The target was subunit F of the eukaryotic V-type proton ATPase, part of the central stalk of this rotary proton pump.

Target sequence: MAEKRTLIAVIADEDTTTGLLLAGIGQITPETQEKNFFVYQEGKTTKEEITDKFNHFTEERDDIAILLINQHIAENIRARVDSFTNAFPAILEIPSKDHPYDPEKDSVLKRVRKLFGE

The site was a largely hydrophobic face of β-strands flanked by helices, with charged residues around it. The starting design, a 63-residue minibinder, covered it with two helices.

Starting sequence: QSKKEIVIEVIDSIYDFYLAVVKGGGNGLTDPILMVFNKFKKSSDSEIVEAAEEAIEEILKNQ

Here is the predicted structure of the unmutated complex.
Amino acid sequence: MAEKRTLIAVIADEDTTTGLLLAGIGQITPETQEKNFFVYQEGKTTKEEITDKFNHFTEERDDIAILLINQHIAENIRARVDSFTNAFPAILEIPSKDHPYDPEKDSVLKRVRKLFGE
Amino acid sequence: QSKKEIVIEVIDSIYDFYLAVVKGGGNGLTDPILMVFNKFKKSSDSEIVEAAEEAIEEILKNQ
Repeated sequence: MAEKRTLIAVIADEDTTTGLLLAGIGQITPETQEKNFFVYQEGKTTKEEITDKFNHFTEERDDIAILLINQHIAENIRARVDSFTNAFPAILEIPSKDHPYDPEKDSVLKRVRKLFGE
Repeated sequence: QSKKEIVIEVIDSIYDFYLAVVKGGGNGLTDPILMVFNKFKKSSDSEIVEAAEEAIEEILKNQ
């Protein structure tokens, strides 16, 4: 089966997800009614749930080109993010309102830097 | 207003990631990243559109 990776998925807190959805990112795929977003709820969402959604978007879906994930949420599952080495989907770590982006914590960026002598 | 600021910071973060990938010699993510910024251009918020347009312009200059 030919792979078509044209969609953007989101794993983020409520404020970040709402902002991205309003900007047109992470919508529901009309033909399948598949949600291309998962909302992290502080104090409720477990590491297992984050891991399950990460695996769903990166390995079970074959139509996701990019996964946007809040960096502080990615930190909850850093070992899993580090173990994902496929070229696609691209894992892009993004800031949230209360958690600015720190490039020193971005494991995908670190891997790219090491490969090219950074 | 705070959601707009979050989106603009996300755009800047994605652009910084693009620069790091290109500096490392990779260009396989350029088209997917342009797709993301083009989706942001469809926003009704003019500041979000401007940020996305600036990122796209900078990417095209680096080609």

The binder's first helix ran from a salt bridge between Lys3 and the target's Asp15 toward the target's Leu109. Its second helix lay over the target's Ile8, Ile25 and Ile66. All structures and binding outcomes here were computed, and none was measured. Each candidate was made from the working design, the best so far, and compared with it.

The first candidate combined K3V, G28E and K39W, and its predicted affinity was lower. Binder Lys3 had paired with the target's Asp15, Gly28 had grazed target Phe88, and Lys39 had lain against target Ile8 and Ile25. Valine cannot keep that salt bridge, one possible cost. The candidate could not be placed reliably on the target, so its new contacts were unknown.

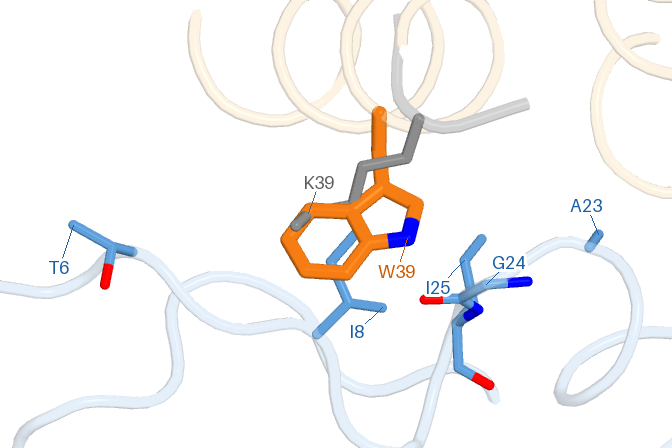
K39W near the target's Thr6, Ile8 and Ile25, with the old side chain in gray, the new one in orange and target residues in blue. Each close-up shows one of several predicted models, with close polar atoms joined by dashes; the discussion ignores those that don't recur across predictions.

V10E, S13R and G24D together were predicted to be deleterious. Binder Val10 had rested on the target's Ile94 and Pro95, Ser13 on Pro95, and Gly24 just within reach of target Phe116. No dependable binding mode emerged, perhaps because charged groups now faced nonpolar surface.

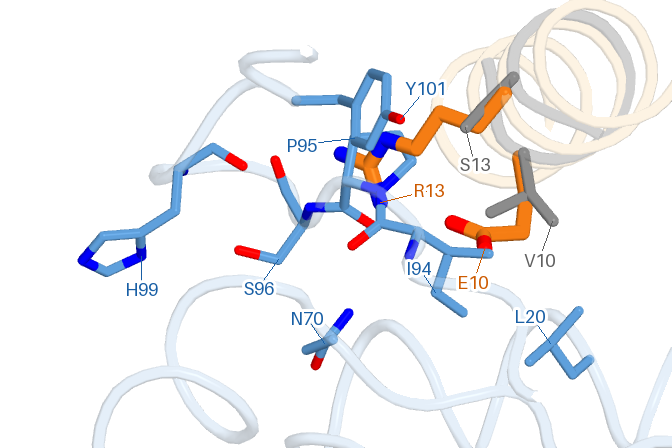
S13R and V10E, laid onto the earlier design's pose, near the target's Ile94, Pro95 and Tyr101.

Pairing A20R with F40Y was expected to hurt greatly. Binder Ala20 had touched the target's Leu109, while Phe40 had sat among target Leu20, Ala23 and Ile25. The new pose was uncertain, but a tyrosine hydroxyl might have lacked a partner in that greasy patch.

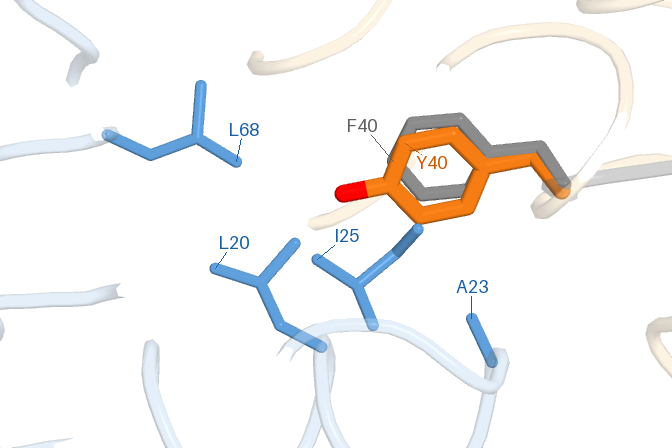
F40Y, laid onto the earlier design's pose, with the target's Leu20, Ala23, Ile25 and Leu68.

With V7Q, G24F and F40L, predicted affinity fell. Binder Val7 had fitted against the target's Gly19, where a longer, polar glutamine may have been awkward. The other mutations added a ring near target Phe116 and removed one near Ile25. Without a trustworthy pose, their effects could not be separated.

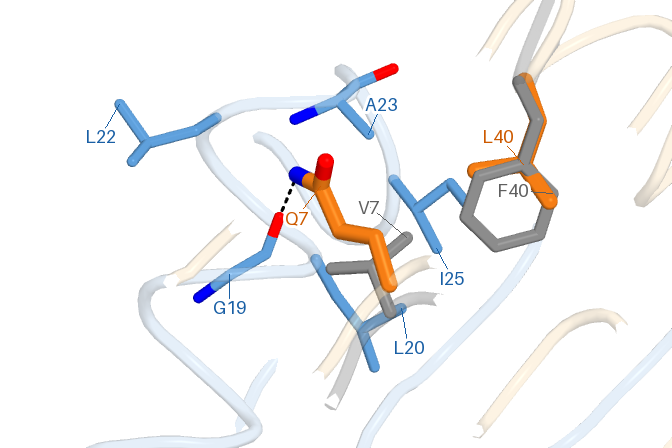
F40L and V7Q beside the target's Gly19, Leu20, Ala23 and Ile25.

S2W, G26Y and V36F were predicted to be strongly deleterious as a set. Binder Ser2 and Gly26 had only skimmed the target's Lys97 and Phe116, respectively, whereas Val36 had nestled against target Ile8 and Ile66. A rigid ring at 36 could have crowded those strands, though the complex was too uncertain to show it.

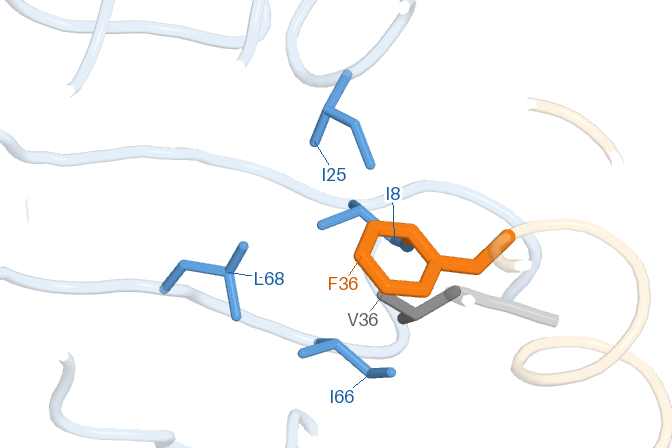
V36F among the target's Ile8, Ile25, Ile66 and Leu68.

Predicted affinity was far lower for F17Y with S43F. Binder Phe17 had contacted the target's Leu92, Val108 and Leu109, and Ser43 had brushed target Ala23. Both mutations added bulk, which may not have fitted, but no reliable pose was obtained.

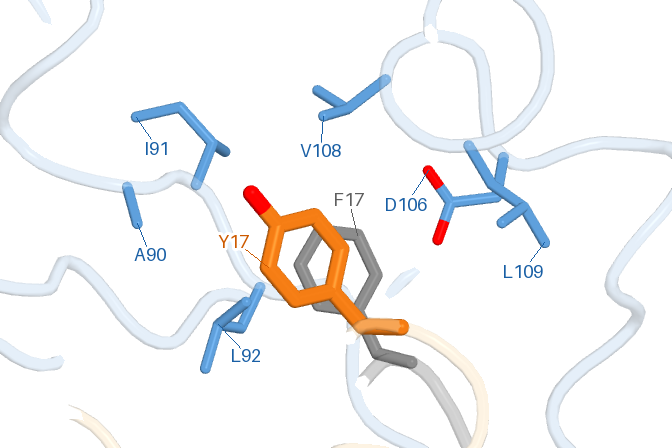
F17Y, laid onto the earlier design's pose, near the target's Leu92, Asp106, Val108 and Leu109.

Another candidate carried P32L and F40Y and was expected to hurt badly. Binder Pro32 had sat against the target's Ile66 and Phe88, and leucine could have altered both that fit and the start of the helix. The placement was again unresolved. F40Y had now appeared in two large predicted losses, making it suspect, although it was never tested alone.

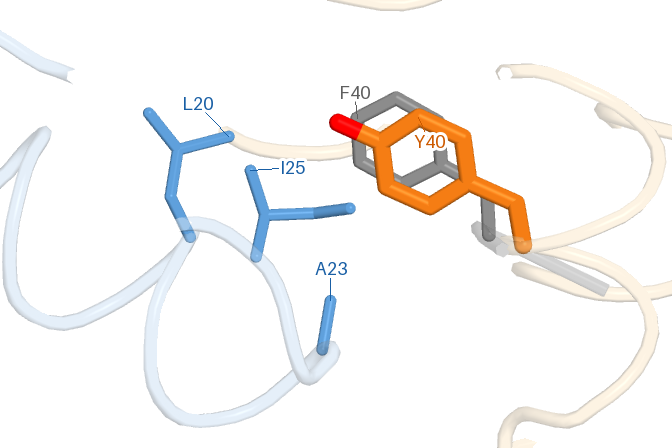
F40Y facing the target's Leu20, Ala23 and Ile25.

F17L plus S43N lowered predicted affinity. Leucine kept binder position 17 hydrophobic but offered less surface to the target's Leu92, Val108 and Leu109, while asparagine enlarged the residue beside target Ala23. With no credible pose, the cause stayed open.

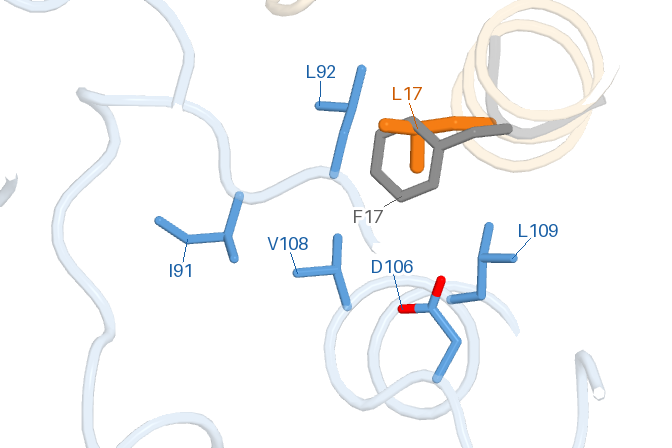
F17L near the target's Leu92, Asp106, Val108 and Leu109.

F17K, on its own, was predicted to be strongly beneficial. Like phenylalanine, the binder's lysine lay against the target's Leu92 and Leu109, though it no longer met Val108. It also formed a salt bridge with target Asp106 and hydrogen bonds to Tyr101 and the backbone of Glu93. The pocket apparently suited a long, flexible chain with a positive tip, which phenylalanine, tyrosine and leucine all lack.

Around it, binder Ser13 gained contact with target Tyr101, and binder Ile14 with Ile94. Binder Leu29 traded target Ala90 for Leu92, while binder Pro32 and Met35 lost target Phe88 and Thr6, respectively. This candidate replaced the starting sequence as the working design.

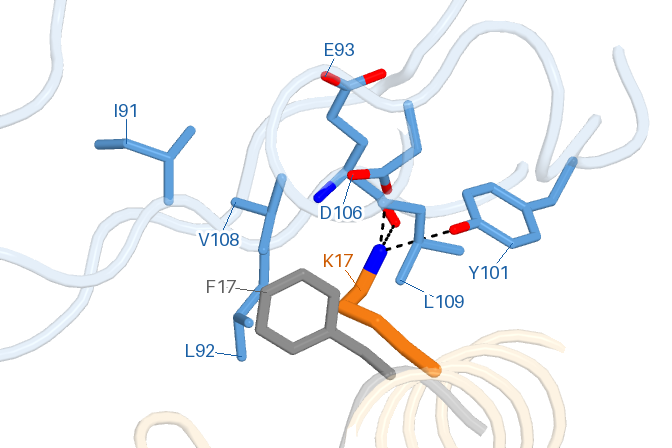
F17K with the target's Leu92, Glu93, Tyr101, Asp106 and Leu109.

Adding S2D, I6E and V10Y sharply reduced predicted affinity. Binder Ile6 had lain against the target's Asp15, Thr16 and Lys97, so glutamate may have been repelled by Asp15. Tyrosine at 10 may have been too large beside target Ile94 and Pro95. The pose was too doubtful to check either idea.

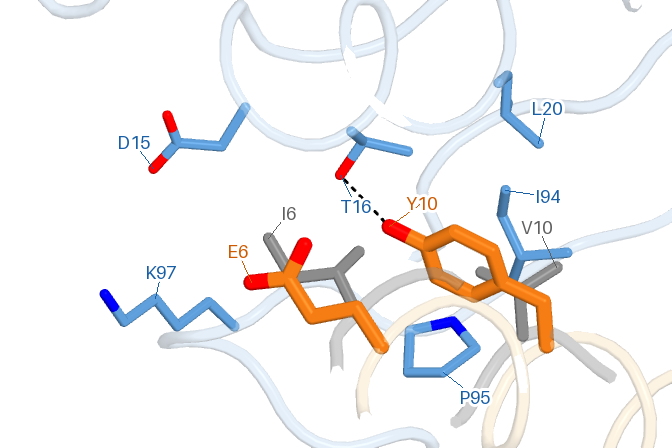
V10Y and I6E near the target's Asp15, Thr16, Ile94, Pro95 and Lys97.

S13T and G24Y were expected to help. Binder Thr13 kept serine's contacts with the target's Pro95 and Tyr101. Gly24 had hardly reached the target, whereas Tyr24 spread over target Val112, Arg113 and Gly117. That added surface was a plausible source of the gain, though the mutations were not separated and phenylalanine at 24 had been part of an earlier loss. Both entered the working design.

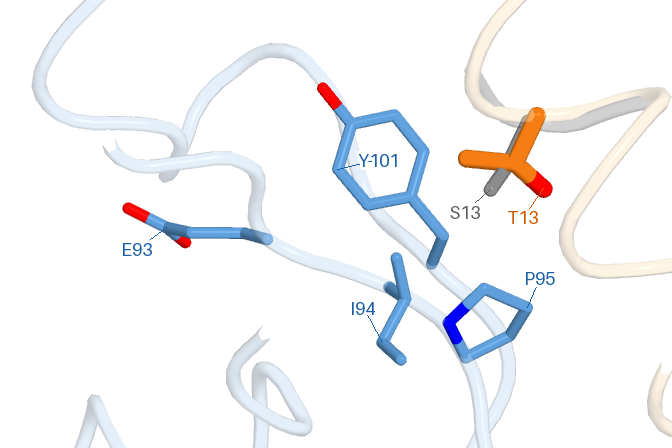
S13T beside the target's Pro95 and Tyr101.

For G28F with M35F, predicted affinity was much lower. Binder Gly28 had made no steady target contact, and Met35 had rested on the target's Ala65 and Ile66. No pose could be trusted. Both replacements of Gly28 had now come in losing candidates, so the loop may have needed glycine's backbone freedom.

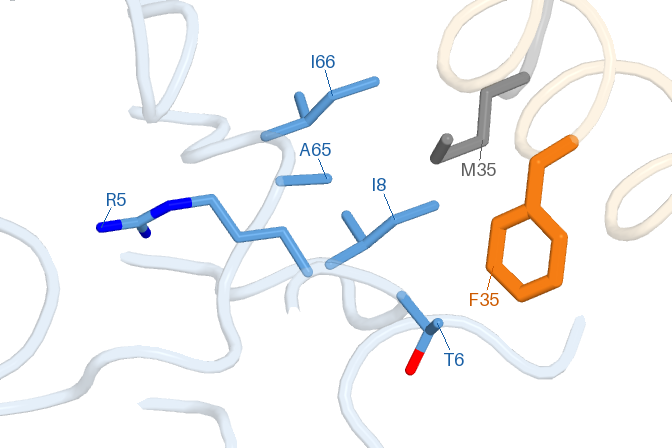
M35F near the target's Thr6, Ile8, Ala65 and Ile66.

The combination of E9N and A20R was predicted to be beneficial. Binder Asn9 met the target's Pro95, as glutamate had. Arg20 kept alanine's contact with target Leu109 and extended to Pro103, while binder Val21 gained target Val112. Longer reach or a more positive net charge may have helped, and the earlier loss with A20R may have owed more to F40Y or to the different background. Both mutations were carried forward.

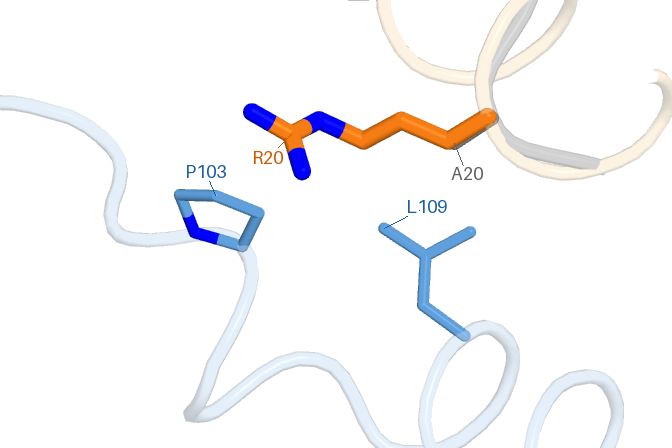
A20R with the target's Pro103 and Leu109.

N9W and M35Q were expected to hurt. Binder Trp9 added the target's Lys97 to the Pro95 contact, and binder Ile33 picked up target Leu92. Gln35, however, kept only target Ile66 and lost Ala65. A polar amide may have covered this patch less well than methionine, though tryptophan's share in the result was unknown.

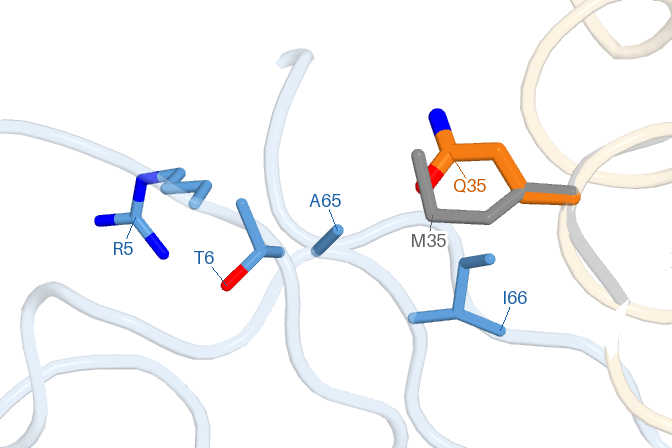
M35Q beside the target's Ala65 and Ile66.

Predicted affinity rose with K4T, V36L and F40L. Binder position 4 had no steady target contact before or after. Leu36 kept the target's Ile8 and exchanged Ile66 for Ile25 and Leu68. Leu40 retained target Ile25 but gave up Leu20 and Ala23, and binder Ile14 lost target Leu92. Growing one side chain while shrinking its neighbour may have improved the fit, which would be consistent with F40L having appeared in a losing candidate without V36L. All three joined the working design.

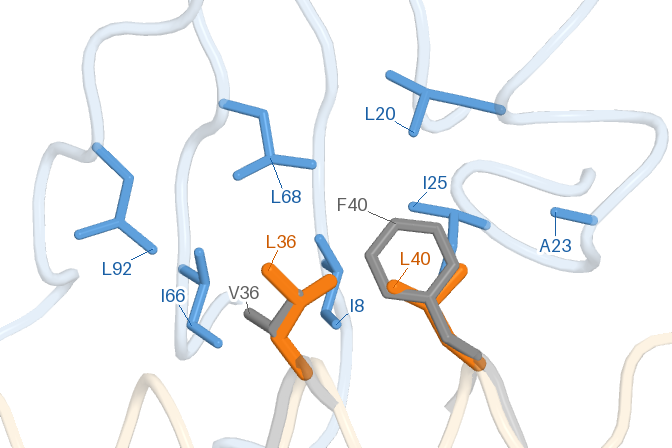
V36L and F40L among the target's Ile8, Leu20, Ile25, Ile66 and Leu68.

N9D, Y24K and I48V were predicted to be neutral. Binder positions 9 and 48 stayed at the fringe, near the target's Pro95 and Ala23, respectively. Tyr24 had by now been hydrogen bonding to target Arg113. Lys24 lost that residue but lay along target Val112 and Phe116, and binder Val7 gained target Ala23. These changes may have balanced out, and the working design was kept.

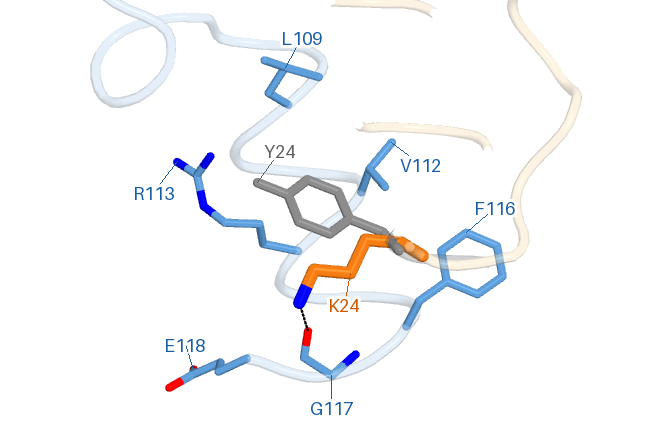
Y24K near the target's Val112, Arg113 and Phe116.

V10I, G26L and M35F left predicted affinity about the same. Binder Ile10 added the target's Leu20 and Pro95 to Ile94, Leu26 settled on target Val112 and Phe116, and Phe35 moved from target Ala65 and Ile66 to Thr6 and Ile8. Binder Ile14 regained target Leu92 as Leu29 lost it, and Tyr24 exchanged target Arg113, hydrogen bond included, for Phe116. Gains seemingly offset losses, so these mutations were not adopted. The tolerance of M35F here added to the suspicion of G28F.

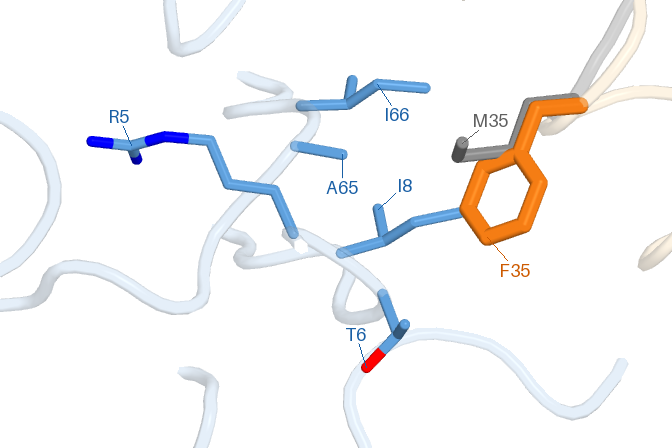
M35F alongside the target's Thr6, Ile8, Ala65 and Ile66.

The best design overall carried K4T, E9N, S13T, F17K, A20R, G24Y, V36L and F40L. It had a confidently modelled interface and far higher predicted affinity than the start.

Final sequence: QSKTEIVINVIDTIYDKYLRVVKYGGNGLTDPILMLFNKLKKSSDSEIVEAAEEAIEEILKNQ

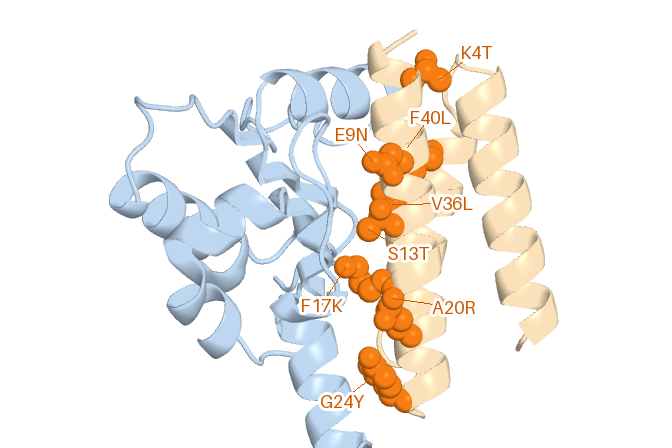
The final complex, with the target in pale blue, the binder in pale orange and side chains that differ from the start as orange spheres.

The predictions most clearly favored lysine at binder position 17, crossing the target's Leu92 and Leu109 to reach Asp106, Tyr101 and the Glu93 backbone. With less certainty, since other mutations came in groups, they favored threonine at 13, arginine at 20, and a long side chain such as tyrosine at 24 to cover target Val112. Elsewhere on the first helix, they favored keeping Lys3 opposite target Asp15 and aliphatic residues at 6, 7, 10 and 14.

On the second helix, the predictions favored leucines at 36 and 40 over the target's Ile8, Ile25 and Leu68, with Pro32, Lys39 and a nonpolar residue at 35 retained. They argued against acidic residues at 6 and 10, aromatic rings at 10 and 36, tyrosine at 40, and replacing the loop's Gly28.